# Substitutions in a minibinder against a bacterial NIPSNAP domain-containing protein

Target, a bacterial NIPSNAP domain-containing protein: MSSIRTTLFACAAGLALGAFTLTMNGSAAAEPQAEGIYELRTYTAAEGKLDALEARFKNHTMKLFEKHGMKNVIYWKPTNAETSKNTLIYVLWHKSEDAAKASFAAFRKDPDWVAAKSESEKDGSLTIPGGVVSVYMKATDWSPKLR

Starting minibinder, 94 residues: NNIEIMRRLLAELGLIVLRLAKASGVSVSIPEIQPDDSEEELQEAARRLARALARLAARTARSPGAGSPRRRRLIRRAMRVYRRFRRYSEEESK

Co-folded model of the target and the binder:
Amino acid sequence: MSSIRTTLFACAAGLALGAFTLTMNGSAAAEPQAEGIYELRTYTAAEGKLDALEARFKNHTMKLFEKHGMKNVIYWKPTNAETSKNTLIYVLWHKSEDAAKASFAAFRKDPDWVAAKSESEKDGSLTIPGGVVSVYMKATDWSPKLR
Amino acid sequence: NNIEIMRRLLAELGLIVLRLAKASGVSVSIPEIQPDDSEEELQEAARRLARALARLAARTARSPGAGSPRRRRLIRRAMRVYRRFRRYSEEESK
């Protein structure tokens, strides 16, 4: 009876059930961007500098992020009257936290970035000291997709 | 780790220098401090902040008056923060 292994592994080995389950779960979670890691970045602009900060992102930073392997996910601002004056929040996607570190290292050395940063900061930093916060995140498996 | 502590110390130093500049009636250029800055970039930011602090301290010494005790307290606090940064910087170099 060649099924002795099959019977024992069918009962105790979720190999067939595990493979079937992994296939079903894998299909539900097989979005390439969901496999990496997200980074939430919160910028607090220096007084009067939010427009200049946004212009640097729009004209330079977003395309330079993509050039260096960082994917722009969303850029948004608070709607509260006080915080909307100085706050820019955005999400990047990276293949991994190590990839993010390498991407930022290359980005910082890019001559186009060096020039854009230097020009935008001729009258001082666009952010308050300590005004850039970064948190790496993964979506929970129960989270809805972003709209 | 030592790099994150150094970064937090520089952010604190930048805020103190900004307060000192405002109390002194002058503008200063505060370097941008990013969460992904390298140690070399933090060292350069620290040198820029130290130079700004030295100029503001000299200005405070030349301008006795009503606001002088507050400015001197800010200078002392800034120097304590800078010395802590230097200690972590030296340990990281080893």

The site includes a target loop bearing Ser125 and Pro129, strand residues Arg41, Val132 and Ser134, and helical residues Phe104, Arg108 and Lys117. The binder meets it with its first two helices and the loop between them. All structures and binding effects here are computed and await experimental testing. Each mutant is compared with the template, the best design up to that point.

## 1. Binder position 18

The first mutant has phenylalanine in place of Leu18, a first-helix residue with no consistent target contact. The substitution is predicted to weaken binding. No reliable binding mode emerges, so contacts offer no explanation, although the ring may be hard to accommodate among its present neighbours.

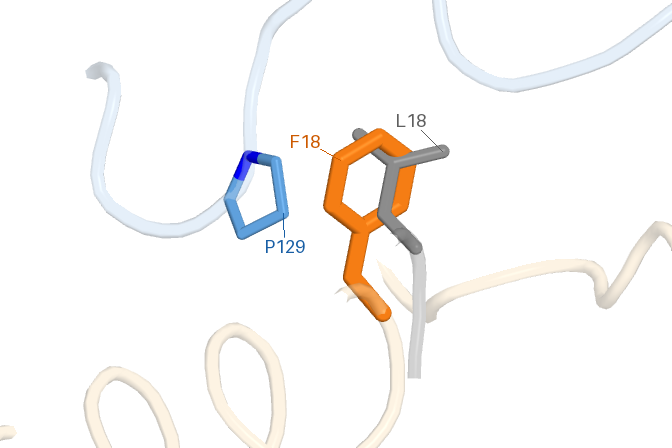
Phenylalanine in place of binder Leu18 near target Pro129, with old side chains gray, new ones orange and target residues blue in all close-ups. The close-ups each come from a single predicted structure, whose polar contacts are dashed; the text goes by what most predictions agree on, which may be fewer bonds.

## 2. Binder positions 11 and 30

Isoleucine replaces first-helix Ala11, which grazes target Pro129 and Gly130. Leucine replaces loop residue Ile30, which rests against Pro129 and forms a backbone hydrogen bond with target Ser125. Predicted affinity rises, and this mutant becomes the template. Leu30 keeps the earlier contacts, while Ile11 lies against Pro129 and Gly130. Fuller nonpolar coverage of this loop may help, but the substitutions are not tested separately.

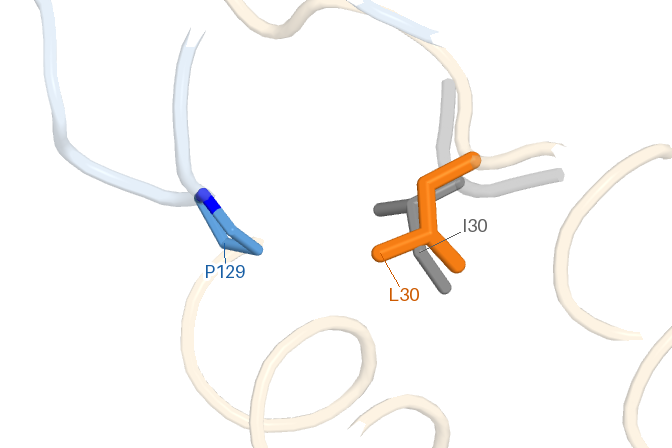
Leucine in place of binder Ile30, with target Pro129.

## 3. Binder positions 35 and 41

Leucine stands in place of Pro35, which lies against target Val132 and Ser134, and glutamine in place of second-helix Glu41, here only brushing target Arg108. The pair is predicted to be strongly deleterious. The complex cannot be modelled with confidence, perhaps because the loop loses proline's rigidity or because a charge near Arg108 disappears.

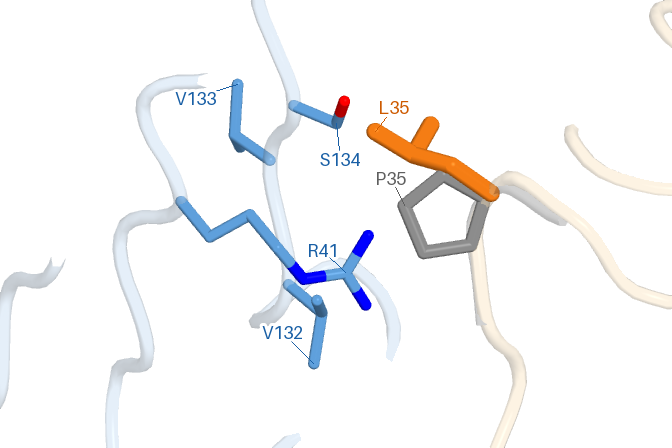
Leucine in place of binder Pro35, overlaid on the template pose, with target Arg41, Val132 and Ser134.

## 4. Binder positions 36 and 64

This mutant carries serine in place of Asp36, which forms a salt bridge with target Arg41 and contacts target Phe104. Threonine also replaces Pro64, a loop residue without lasting target contact. Together they are expected to hurt binding. Ser36 hydrogen-bonds to target Arg108 but loses both earlier partners, and Thr64 gains none. Serine may be too small to cover Phe104, though an indirect effect of Thr64 is possible.

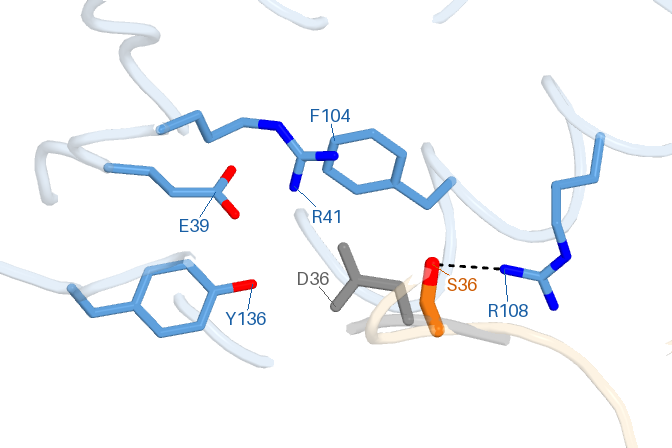
Serine in place of binder Asp36, with target Arg41, Phe104 and Arg108.

## 5. Binder positions 29 and 36

Histidine replaces loop residue Ser29, which hydrogen-bonds to the backbone of target Gly124, and tyrosine replaces Asp36, the partner of target Arg41 and Phe104. The result is predicted to be neutral, and the template stays. His29 leans against target Asp123 and Gly124. Tyr36 meets target Phe104, Phe107 and Arg108, and its backbone hydrogen-bonds to Arg108. The added packing may offset the lost polar interactions.

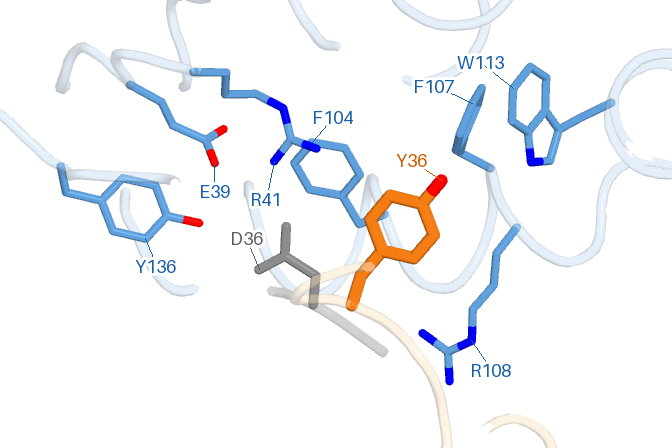
Tyrosine in place of binder Asp36, with target Arg41, Phe104, Phe107 and Arg108.

## 6. Binder positions 33 and 35

Aspartate takes the place of Ile33, which skims target Val132, and glutamate that of Pro35, which sits against target Val132 and Ser134. Predicted affinity falls sharply. With no dependable structure the cause is uncertain, but charged groups are plausibly poor partners for the nonpolar valine.

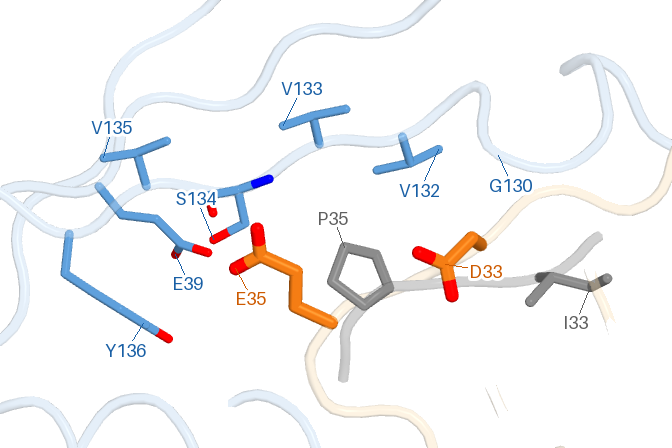
Aspartate and glutamate in place of binder Ile33 and Pro35, overlaid on the template pose, with target Val132 and Ser134.

## 7. Binder positions 11 and 14

In the first helix, glutamine replaces Ile11, which covers target Pro129 and Gly130, and alanine replaces Gly14, which just reaches Pro129. The combination is predicted to weaken binding. Its placement on the target is unresolved. A polar amide may suit this patch less well than isoleucine, though neither substitution is isolated.

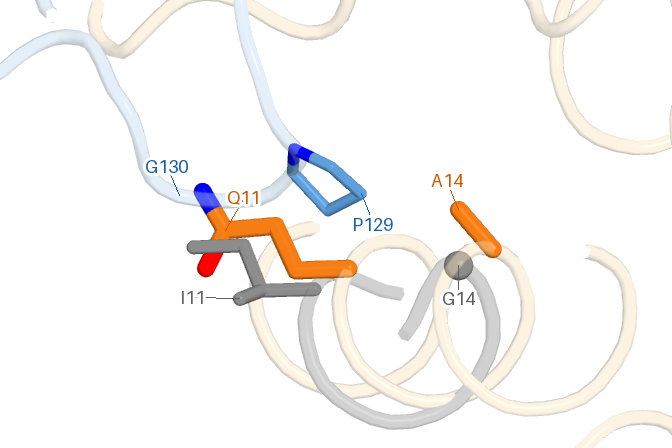
Glutamine and alanine in place of binder Ile11 and Gly14, with target Pro129 and Gly130.

## 8. Binder positions 15 and 35

Here valine is in place of first-helix Leu15, which contacts target Pro129, and alanine in place of Pro35, the partner of target Val132 and Ser134. These substitutions are expected to hurt considerably. No convincing complex results. Alanine lacks proline's ring and backbone restraint, while valine is less favourable in a helix, so either could contribute.

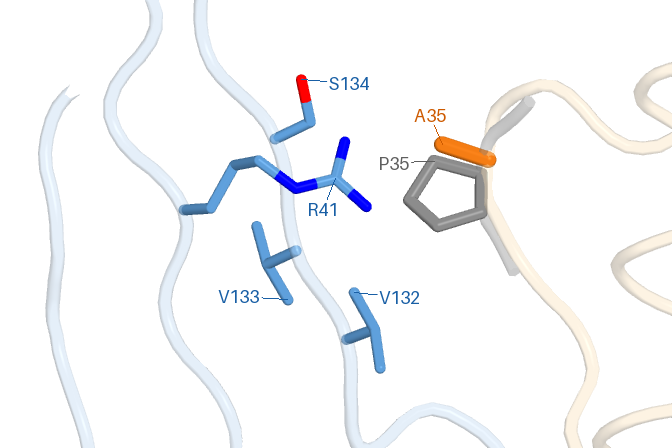
Alanine in place of binder Pro35, overlaid on the template pose, with target Arg41, Val132 and Ser134.

## 9. Binder position 37

Methionine replaces loop residue Asp37, which forms a salt bridge with target Arg108. The substitution is predicted to be beneficial and is carried forward. Met37 makes only glancing contact with Arg108, while binder Glu32 gains packing against target Lys117. These contacts do not readily explain the gain, though removing a charge beside binder Asp36 might relieve repulsion within the loop.

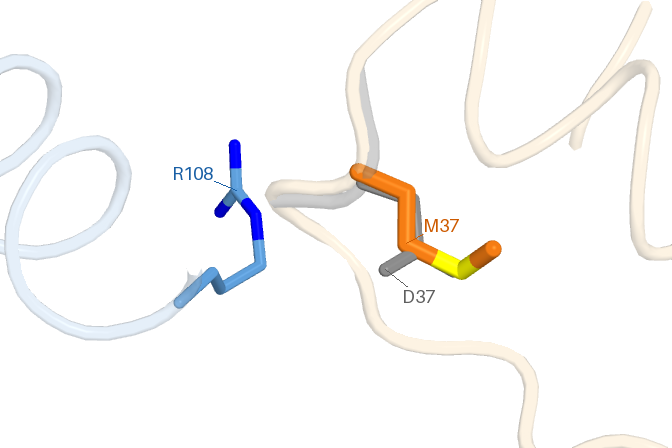
Methionine in place of binder Asp37, with target Arg108.

## 10. Binder positions 32 and 35

Lysine replaces loop residue Glu32, which forms salt bridges with target Arg56 and Lys117 while lying near target Glu121. Alanine again replaces Pro35, next to target Val132 and Ser134. A large fall in predicted affinity follows. The binder finds no reliable position. Lysine could repel the basic partners of Glu32, but the loss of proline confounds this reading.

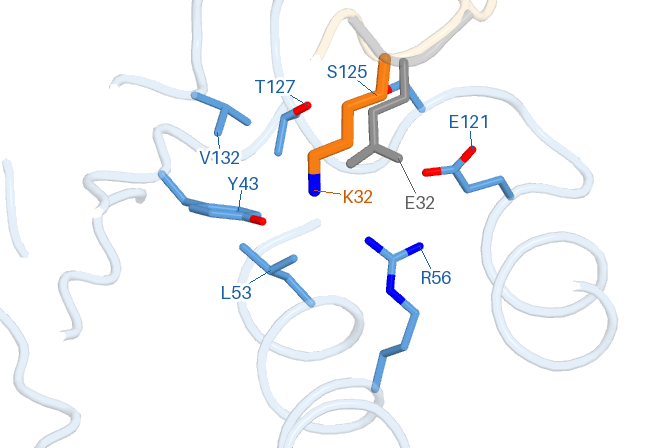
Lysine in place of binder Glu32, overlaid on the template pose, with target Arg56, Glu121 and Thr127.

## 11. Binder positions 7 and 32

Glutamine in place of Arg7, a first-helix residue with no persistent target contact, accompanies lysine in place of Glu32, the partner of target Arg56 and Lys117. This mutant is predicted to weaken binding greatly. Its binding mode is again uncertain. Because Pro35 is intact, the charge reversal becomes a likelier cause, although Gln7 is not excluded.

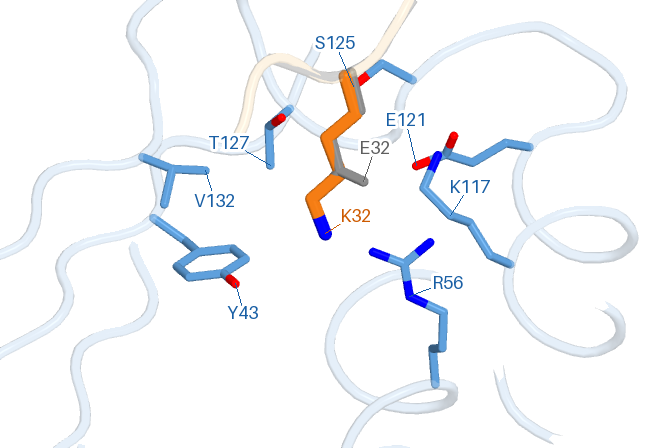
Lysine in place of binder Glu32, overlaid on the template pose, with target Arg56, Lys117 and Glu121.

## 12. Binder positions 15 and 18

Serine replaces Leu15, which rests against target Pro129, and phenylalanine replaces Leu18, which has no regular partner. The pair is predicted to strengthen binding and gives the new template.

The binder shifts, with Phe18 now against Pro129 and Ser15 scarcely reaching it. Binder Lys22 gains a salt bridge with target Glu47, and binder Ser27 contacts target Asp123 and hydrogen-bonds to its backbone. Binder Ser29 loses its bond to target Gly124, and binder Leu30 loses its backbone pairing with Ser125 and its contact with Pro129. Since Phe18 alone is predicted to be deleterious, the smaller residue one helical turn away probably makes room for the ring.

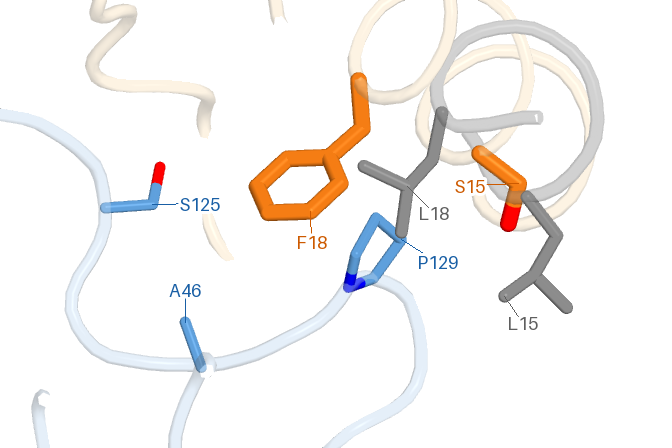
Serine and phenylalanine in place of binder Leu15 and Leu18, with target Ala46, Ser125 and Pro129.

## 13. Binder positions 32 and 33

Glutamine replaces Glu32, which now hydrogen-bonds to target Thr127, contacts Thr127 and Val132, and remains near target Glu121. Alanine replaces Ile33, which lightly touches Val132. Predicted affinity drops steeply. Gln32 bonds only to the Thr127 backbone, and Ala33 loses contact. Binder Pro35 gains contact with Val132, but binder Val28 and Gln34 lose their hydrogen bonds to target Ser125 and Arg41, respectively. The substitutions seem jointly to unseat the loop.

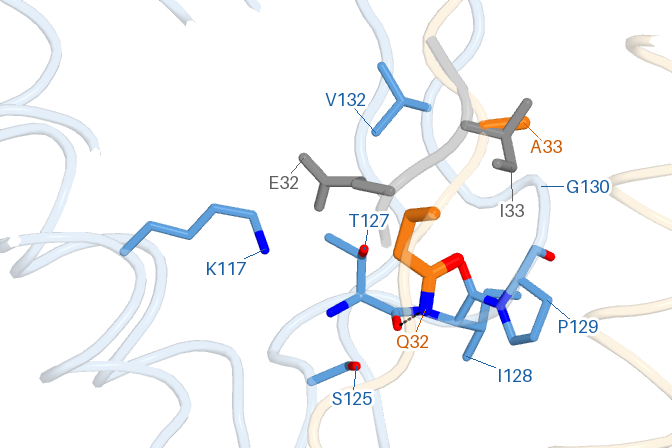
Glutamine and alanine in place of binder Glu32 and Ile33, with target Ser125, Thr127 and Val132.

## 14. Binder positions 14 and 19

This mutant has alanine in place of Gly14, at the edge of target Pro129, and glutamate in place of Arg19, a first-helix residue without a stable partner. The substitutions are expected to help, and both enter the template. Ala14 fits against Pro129, Glu19 stays unengaged, and the bridge from binder Lys22 to target Glu47 disappears. The added methyl may improve packing and steady the helix. However, Ala14 also appears in the unfavourable seventh mutant, and Glu19 may contribute.

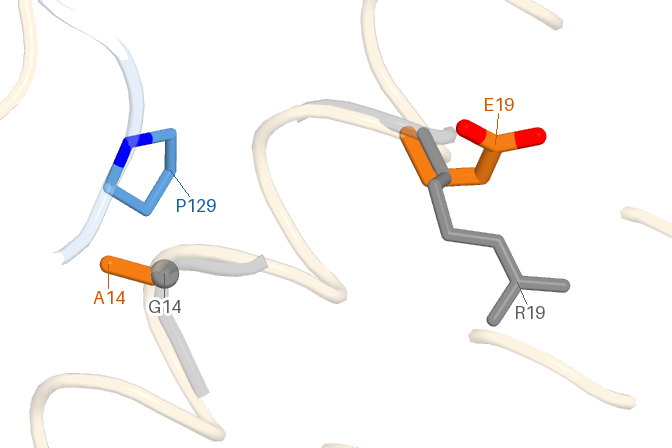
Alanine and glutamate in place of binder Gly14 and Arg19, with target Pro129.

## 15. Binder positions 15 and 41

Leucine returns in place of Ser15, which grazes target Pro129, and glutamine replaces Glu41, now salt-bridged to target Arg108. The mutant is predicted to be highly deleterious. No trustworthy arrangement is obtained. Leucine may crowd binder Phe18, and glutamine cannot form the salt bridge, but their effects cannot be separated.

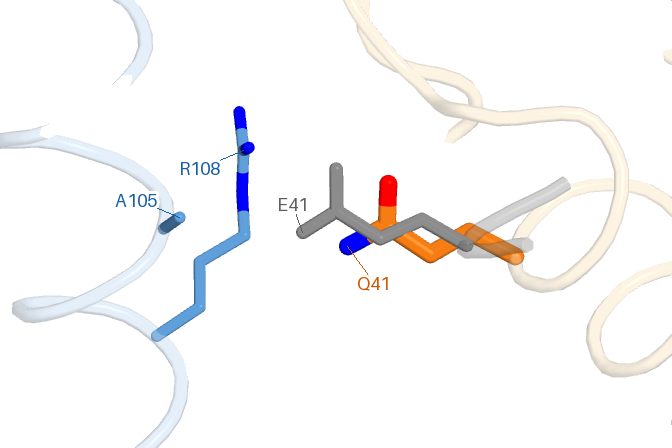
Glutamine in place of binder Glu41, with target Ala105 and Arg108.

## The best design and what the target favors

The best design is mutant 14: NNIEIMRRLLIELASIVFELAKASGVSVSLPEIQPDMSEEELQEAARRLARALARLAARTARSPGAGSPRRRRLIRRAMRVYRRFRRYSEEESK

It carries Ile11, Ala14, Ser15, Phe18, Glu19, Leu30 and Met37. It is predicted to bind far more strongly than the starting design, with a confidently modelled interface.

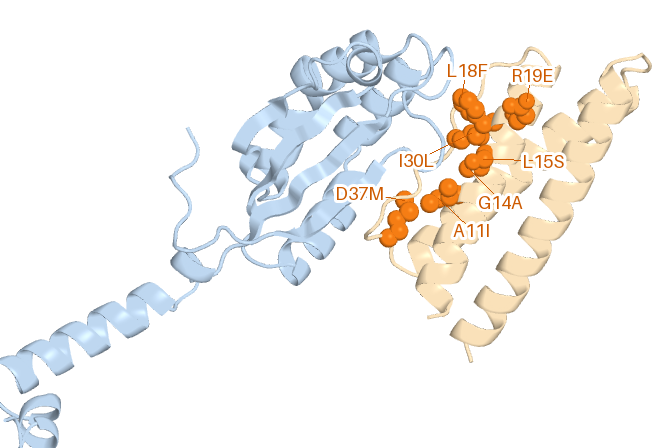
The final complex, with the target pale blue, the binder pale orange and side chains that differ from the start as orange spheres.

The predictions favor nonpolar coverage of target Pro129 and Gly130, supplied by binder Ile11, Ala14 and Phe18, with a small residue at position 15 accompanying the ring. In the modelled loop, binder Ser27 hydrogen-bonds to target Asp123, Ser29 to Glu121, and the backbones of Val28 and Leu30 to Ser125.

Further along, the predictions favor keeping binder Glu32 against target Thr127, Ile33 near Val132, Gln34 bonded to Arg41 and Pro35 against Ser134. Binder position 36 appears to need a side chain that reaches target Phe104. Target Arg108 pairs with binder Asp36 and Glu41, while methionine is preferred to aspartate at position 37.

Replacing binder Glu32, Ile33, Pro35 or Glu41 is best avoided, since every such mutant has much lower predicted affinity, although each also carries a second substitution. The predictions likewise disfavor leucine at position 15 alongside Phe18.